A phenylalanine in a surface loop is the landmark of this site on the target, an RpiB/LacA/LacB family sugar-phosphate isomerase from Bacillota. Beside it lie a helix bearing a tyrosine and a proline, and an acidic loop. The binder is an 89-residue helical minibinder. All structures and binding effects described here come from computation, not experiment.

Target: MRLVIGADFAGYPLKEVIKEHLIKSGYEVVDLGATEKDTDLPYYKVATAVAKKVQSKEVDKALLFCGTGAGMCIVANKFKGVYAVACEGIFTARQCGIINNANILTLGSRVVGSMNAIEMVENWLSVKFLEGKTPENQKFLTNALEEVEKIETGNFK

Starting binder: SEEEAKAKLKRILRKFRMMFELLMSYGPDSPEYKAIARMMAAYLERHKGYFDPEAQAMIDEIYEEYKKGSSELADLAEKLMKKFEEYFQ

Predicted starting complex, target first:
Amino acid sequence: MRLVIGADFAGYPLKEVIKEHLIKSGYEVVDLGATEKDTDLPYYKVATAVAKKVQSKEVDKALLFCGTGAGMCIVANKFKGVYAVACEGIFTARQCGIINNANILTLGSRVVGSMNAIEMVENWLSVKFLEGKTPENQKFLTNALEEVEKIETGNFK
Amino acid sequence: SEEEAKAKLKRILRKFRMMFELLMSYGPDSPEYKAIARMMAAYLERHKGYFDPEAQAMIDEIYEEYKKGSSELADLAEKLMKKFEEYFQ
Repeated sequence: MRLVIGADFAGYPLKEVIKEHLIKSGYEVVDLGATEKDTDLPYYKVATAVAKKVQSKEVDKALLFCGTGAGMCIVANKFKGVYAVACEGIFTARQCGIINNANILTLGSRVVGSMNAIEMVENWLSVKFLEGKTPENQKFLTNALEEVEKIETGNFK
Repeated sequence: SEEEAKAKLKRILRKFRMMFELLMSYGPDSPEYKAIARMMAAYLERHKGYFDPEAQAMIDEIYEEYKKGSSELADLAEKLMKKFEEYFQ
């Protein structure tokens, strides 16, 4: 699986820890910064670059890191077809993949430690939309996501 | 040009201080600390030419202690900042 990742200055240390973990786990990781050579990459530029990769379907999933995860999430969700979730716990990381088909997870380096972040990312990457749901729930959740897409289309002309 | 060089050094030192403050927000045994230490050491090495010879020697020492994974890194970085304390507000 090929993943795109990004961080601003505050998120850089957590991004590097997660990057190393993902590479050791056999993922191909494309890192759009910040890097040790380009430390002044603001969150809105990083989130834009990453969101475009997800929007274009170059990758299916991506990770963004900043101080809280909030700014990354806000910017990423400005892109049509991108459904980013700022997560602070393993349950939400897993469930947002199953229930909401979240394609970007955002994490706060000031909010979650690297051990929890690893578990969150692993759980989110291990699940698929509708996994383990009954046919009735799959229909309900699919329809709910379609309604979200209608809201998006109606508000982002 | 001397004013331009001094302004650039001030910007370099301000970012160095930001990296050091971020470094000190993590325990020295944490993987996050190691990542920031790498970033900070690389940053100083890349901008070493803007510093006087004494500071360049201090930057060399910081880089060596980073490569060793030494607990002395933070003390050396703080010493460098103290040398330039008039550049900070």

At the outset, Met18, Met19 and Leu22 of the binder's first helix gather around the target's Phe9. From its second helix, Glu32 meets the target's Pro13, Val17 and Ser114, Arg38 pairs with Glu16 and Glu36, and Met39 lies against Phe9, Tyr12, Glu36 and Thr39. Mutations always refer to the binder.

The first trial makes Leu22→Gln, Met39→Phe, Arg46→Asn and Asp52→Pro, and the predicted effect is positive. Phe39 keeps the target's Phe9, Tyr12 and Thr39 and trades Glu36 for Ala34, plausibly a good fit of ring against rings. Asn46 retains the hydrogen bond to the target's Glu36 backbone and adds one to Thr39. Gln22 leaves Phe9 to bond with the Ala10 backbone, while Pro52 sits in a loop off the interface. The credit cannot be divided, and all four mutations enter the running best.

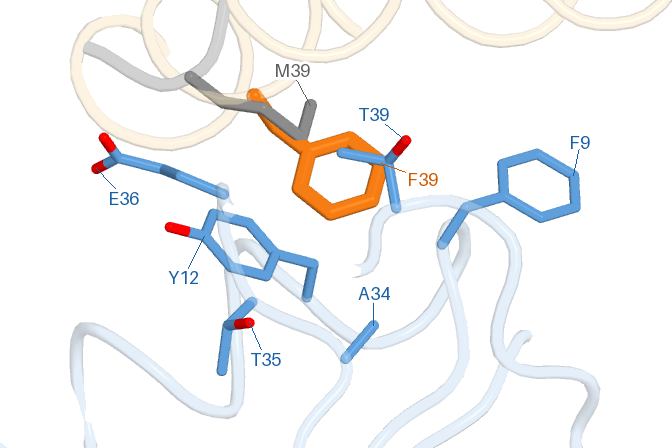
Met39→Phe beside target Phe9, Tyr12 and Thr39, with the old side chain gray, the new one orange and the target's residues blue. Throughout, dashed lines are the polar contacts of just the one model drawn; some don't hold up in repeat predictions, and the text doesn't count them.

With Lys15→Arg, Glu32→Phe and His47→Leu, the design ranks far lower. Arg15 keeps the salt bridge to the target's Asp40 but leaves Phe9. Phe32 adds contact with Leu14 yet cannot hydrogen-bond to Ser114, and Leu47 gives up the histidine's bond to Asp40. Extra hydrophobic surface seems a poor exchange for these polar links.

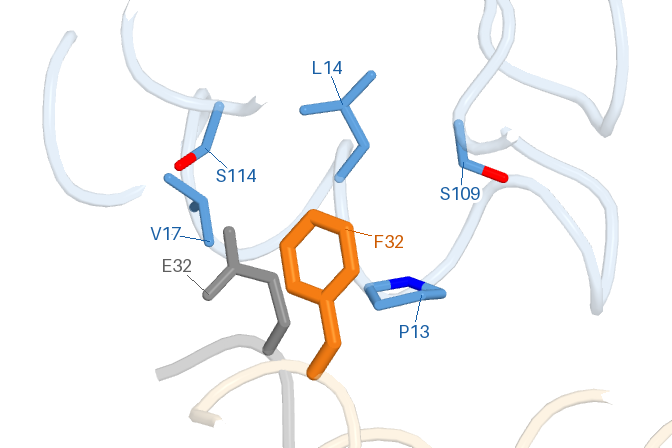
Glu32→Phe near target Pro13, Leu14, Val17 and Ser114.

Glu45→Met, Glu65→Lys and Ala74→Val leave the ranking essentially unchanged. These positions, in the second, third and fourth helices, make no lasting contact with the target before or after, and the mutations are not kept.

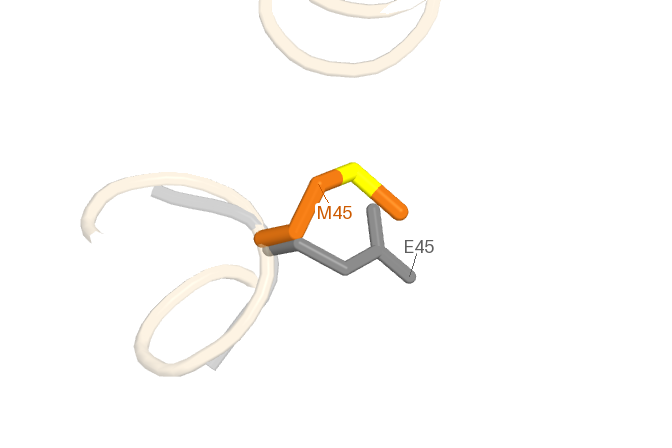
Glu45→Met, with no target residue near enough to draw.

Next come Gln22→Val, Tyr50→Asn and Phe84→Tyr, and the design ranks higher. Val22 gives up the glutamine's contacts with the target's Ala10 and Pro13 and settles against Phe9, a natural partner for a small hydrophobic group. The binder's Tyr26 regains a contact with Pro13, though Lys15 loses its salt bridge. Valine is the likeliest cause, since positions 50 and 84 lie off the interface, but it is not tested alone. This variant becomes the running best.

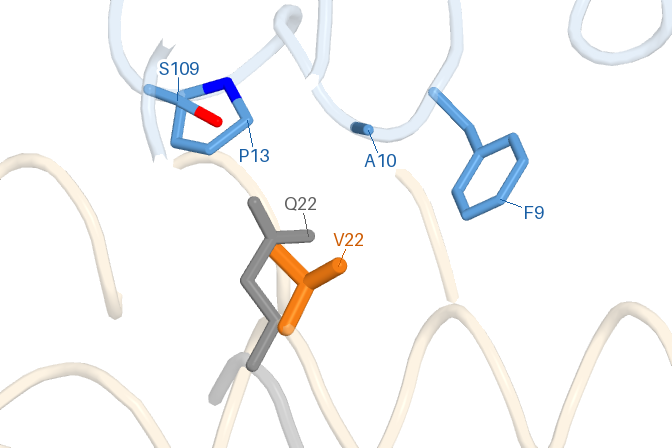
Gln22→Val near target Phe9, Ala10 and Pro13.

The predicted effect of Ile36→Val, Phe39→Leu and Asn46→Tyr is strongly negative. Val36 still touches the target's Pro13, but Leu39 falls short of Ala34 and Thr35, both of which the phenylalanine reaches in the running best. Tyr46 loses the asparagine's hydrogen bonds, and the binder's His47 lets go of Asp40. A looser hold on the acidic loop probably accounts for the drop.

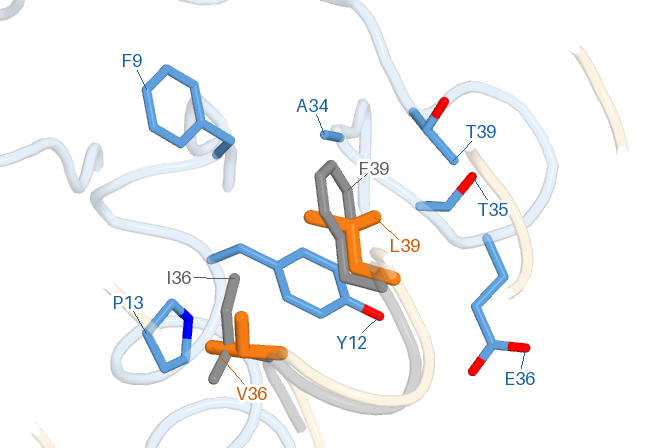
Phe39→Leu and Ile36→Val against target Phe9, Tyr12, Pro13, Ala34 and Thr35.

Val22→Tyr, Glu32→Trp and Phe39→Met together rank far lower. Tyr22 gains hydrogen bonds to the target's Ser109 and Ala10 backbone, and Trp32 spreads onto Leu14 and Gly113. However, the bond to Ser114 goes, and Met39 misses Ala34 and Thr35. The binder's Lys15, Tyr26 and Pro31 also lose contacts, suggesting that the bulky rings unsettle their neighbors.

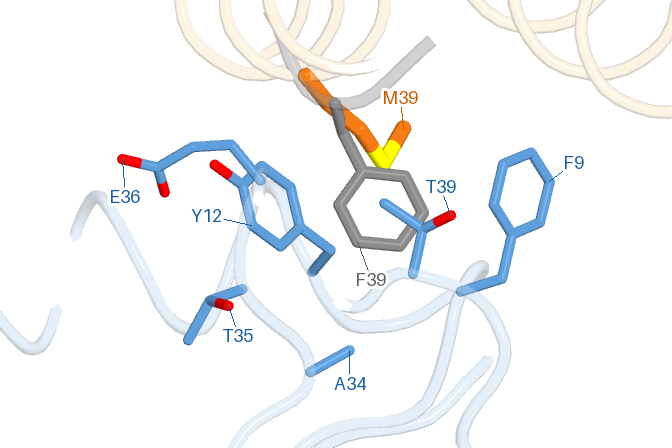
Phe39→Met beside target Phe9, Tyr12, Ala34 and Thr35.

For Ala35→Val, Tyr43→Phe and Asn46→Arg, the predicted effect is again sharply negative. No reliable binding arrangement emerges, so only the old contacts offer clues. Ala35 fits against the target's Tyr12, Pro13 and Glu16, where a branched side chain may lack room. The other mutations alter the residues facing Thr39.

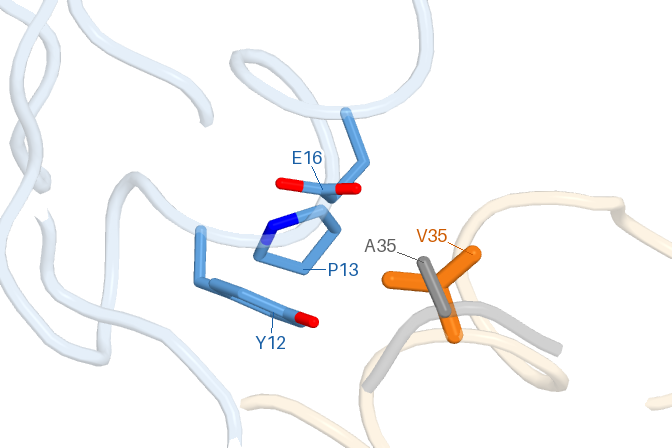
Ala35→Val by target Tyr12, Pro13 and Glu16.

A variant carrying Ala42→Lys, Tyr43→Ala and Asn46→Glu ranks much lower. Lys42 still touches the target's Glu36, without forming a salt bridge, and Ala43 still meets Thr39. Glu46 replaces the asparagine's hydrogen bonds with a negative charge near Asp40, which is probably repulsive. The binder's Lys15 and Met19 also slip off Phe9.

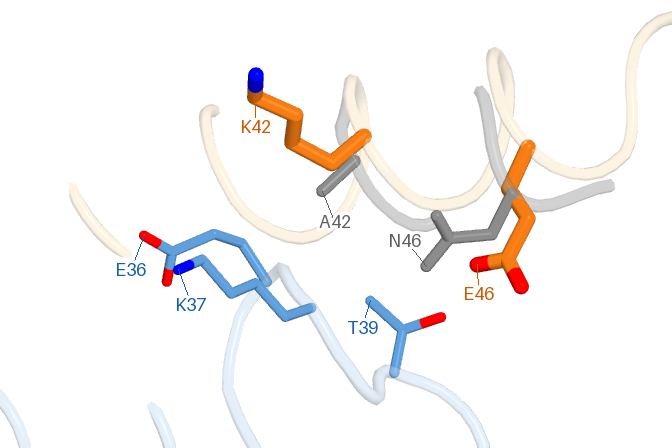
Asn46→Glu and Ala42→Lys near target Glu36, Lys37 and Thr39.

Met18→Asp, Glu32→Arg and Arg38→Glu have a negative predicted effect. Asp18 stays on the target's Phe9, although a carboxylate suits that ring poorly. Glu38 loses the salt bridges to Glu16 and Glu36 and brings like charge near the latter. Arg32 leaves Val17 but keeps a bond to Ser114 and adds others to the Ser109 and Val112 backbones, which may soften the loss.

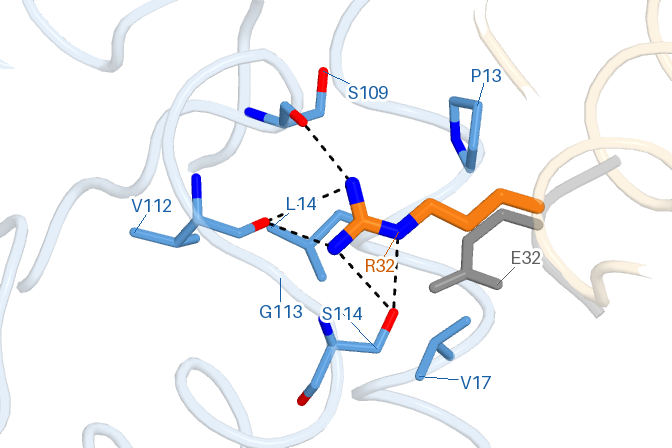
Glu32→Arg among target Ser109, Val112 and Ser114.

Combining Glu32→Pro, Arg38→His and Phe39→Ser sends the design far lower in rank, and its placement on the target becomes uncertain. Proline has no side-chain group to bond with the target's Ser114, histidine is short and mostly neutral where arginine bridges two glutamates, and serine presumably leaves a gap by Phe9 and Tyr12.

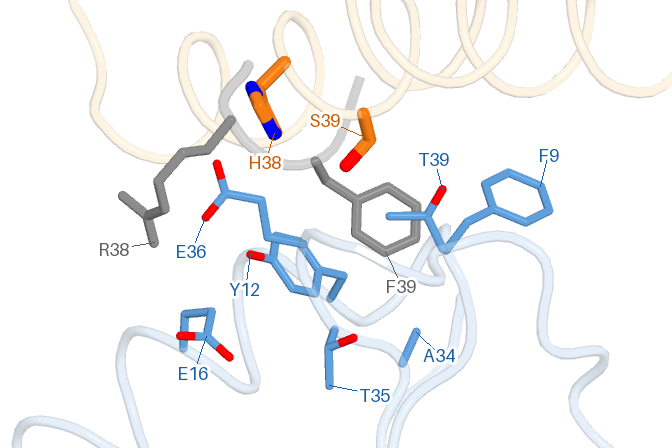
Phe39→Ser and Arg38→His near target Phe9, Tyr12, Glu16 and Glu36.

Lys15→Ile, Ala35→Tyr, Phe39→His and Asn46→Ser also rank far lower, with no trustworthy model of the complex. Tyrosine may be too large for the alanine's place against the target helix. Histidine puts a smaller, polar ring by the target's Phe9, and serine may not reach the asparagine's partners.

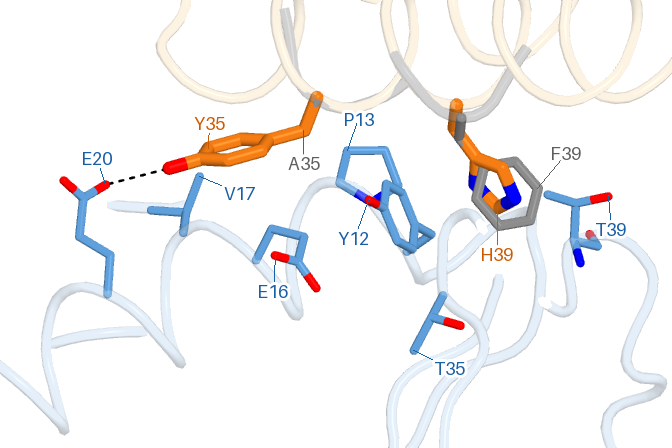
Phe39→His and Ala35→Tyr near target Tyr12, Pro13, Glu16 and Thr39.

Tyr26→Trp, Glu32→Ala, Phe39→His and Tyr66→Asp bring a large negative predicted effect, and the binder finds no settled position. In the running best, Tyr26 and Glu32 both touch the target's Pro13, while Tyr66, in the third helix, only grazes Glu36. Removing the bond to Ser114 while making position 39 polar could weaken separate parts of the interface at once.

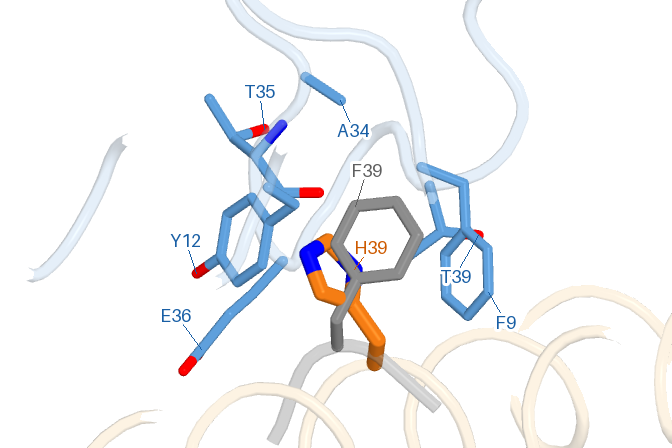
Phe39→His beside target Phe9, Tyr12 and Thr39.

With Val22→Ile, Phe39→Gln and Tyr43→His, the design ranks much lower. Ile22 touches the target's Ala10 instead of Phe9. Gln39 bonds to the Phe9 backbone but no longer covers Ala34, Thr35 or Thr39, and His43 bonds to Thr39 as the binder's Asn46 loses that link. The new hydrogen bonds apparently do not repay the lost packing.

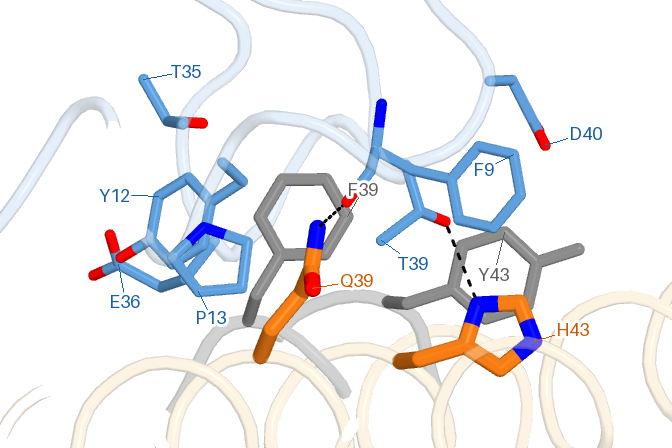
Phe39→Gln and Tyr43→His near target Phe9, Tyr12 and Thr39.

The predicted effect is heavily negative for Met18→Phe, Tyr26→Gln, Glu32→Met and Tyr43→Gln, and no dependable complex is modelled. The old residues touch the target's Phe9, Pro13, Ser114 and Thr39, so the changes span the interface and none can be singled out.

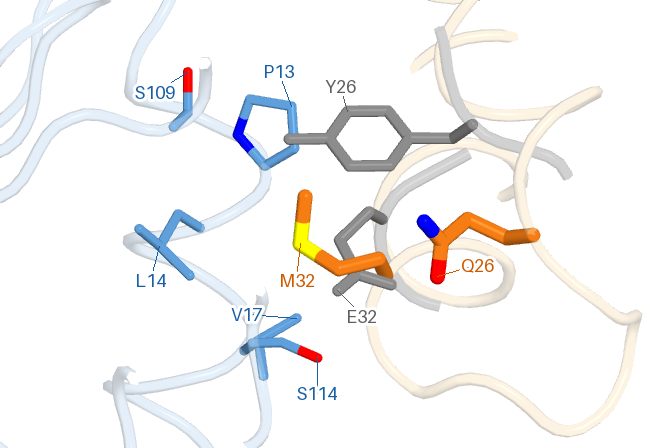
Glu32→Met and Tyr26→Gln near target Pro13, Val17 and Ser114.

Met19→Ala, Glu32→Ala and Tyr66→Gln rank far lower too. Ala19 still touches the target's Phe9 and Gln66 makes no lasting contact, while Ala32 loses Pro13 and Ser114 and merely brushes Val17 and Glu20. The whole binder shifts, with Val22 leaving Phe9 and Tyr26 sliding from the target's Pro13 to Val17. This suggests that Glu32 helps hold the binder in register, though the trimmed methionine may contribute.

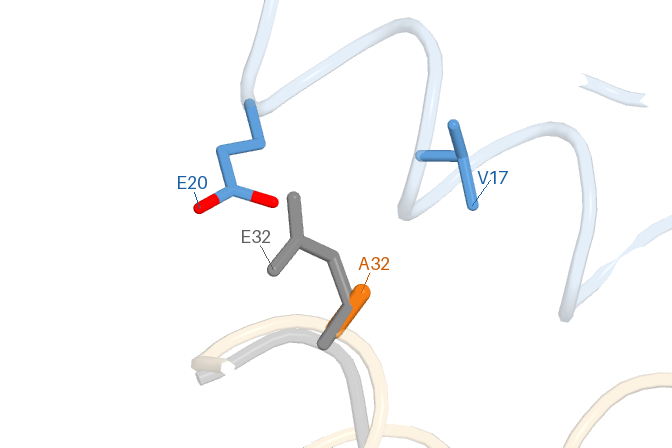
Glu32→Ala near target Val17 and Glu20, with the old binder laid onto the new pose.

After Glu32→Asp, Ala35→Pro, Phe39→Asn and Tyr66→Leu, the predicted effect is strongly negative and the binding geometry unresolved. Aspartate keeps the charge but may be too short to reach the target's Ser114. Proline probably distorts the binder's second helix, and asparagine offers little surface to Phe9 and Tyr12.

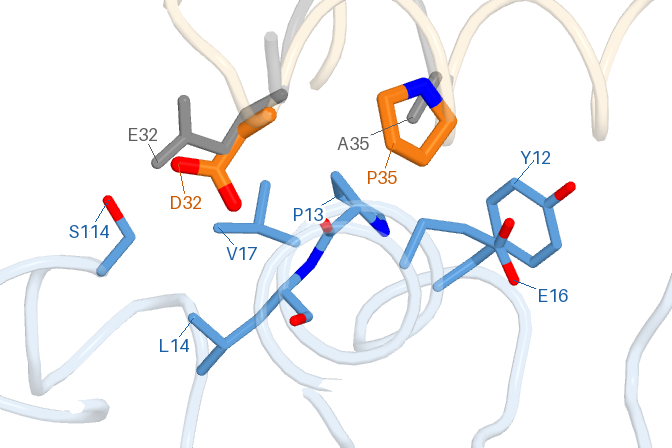
Glu32→Asp and Ala35→Pro near target Tyr12, Pro13 and Ser114, with the variant laid onto the earlier design's pose.

Lys15→Asn, Val22→Trp, Ala42→Lys and Tyr43→His yield a design that ranks far lower and cannot be placed with any certainty. Both Lys15 and Val22 lean on the target's Phe9 in the running best, and tryptophan may crowd that ring. The other mutations face Glu36 and Thr39, and their share is unknown.

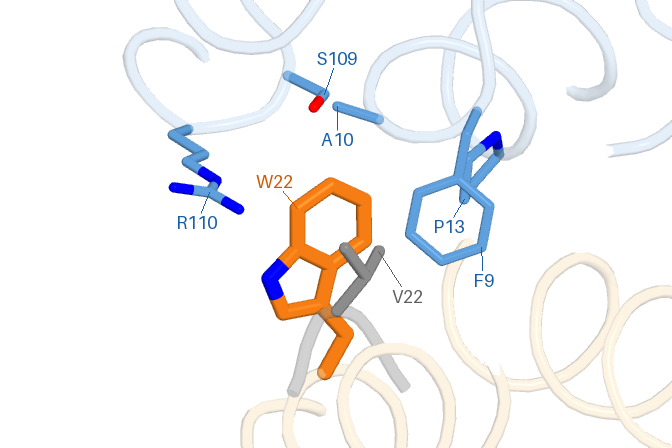
Val22→Trp near target Phe9, Ala10, Pro13 and Ser109.

The best design overall is the one from the fourth trial, which ranks far higher than the start and has a confidently predicted interface. It carries Leu22→Val, Met39→Phe, Arg46→Asn, Tyr50→Asn, Asp52→Pro and Phe84→Tyr.

Final binder: SEEEAKAKLKRILRKFRMMFEVLMSYGPDSPEYKAIARFMAAYLENHKGNFPPEAQAMIDEIYEEYKKGSSELADLAEKLMKKYEEYFQ

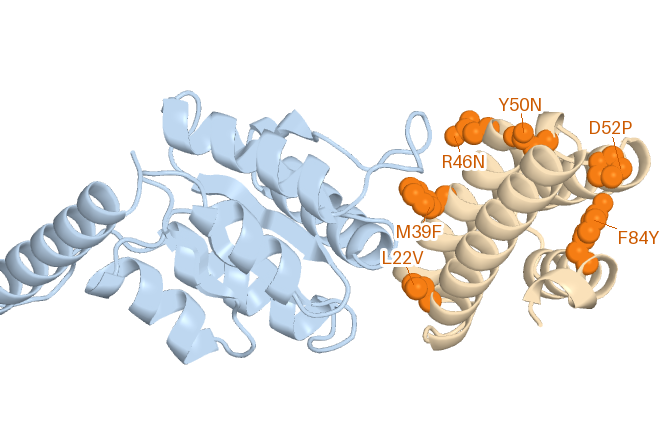
The final complex, with the target pale blue, the binder pale orange and side chains that differ from the start as orange spheres.

Since every trial bundles mutations, the preferences at single positions are inferences. The predictions favor a nonpolar collar around the target's Phe9, made of the binder's Met18, Met19, a compact Val22 and the stem of Lys15, with Phe39 reaching from that ring and Tyr12 across to Ala34, Thr35 and Thr39. Along the target helix, they favor a small Ala35, with Tyr26 and Ile36 on Pro13, and a long polar residue such as Glu32 bonding to Ser114. The target's acidic side is best met by a positive Arg38 between Glu16 and Glu36, a neutral Asn46 bonding to the Glu36 backbone and Thr39, and His47 at Asp40.

They disfavor designs with large rings at binder positions 22 or 32, anything bigger than alanine at 35, smaller or polar replacements for Phe39, and negative charge at 38 or 46, even when those designs gain contacts elsewhere.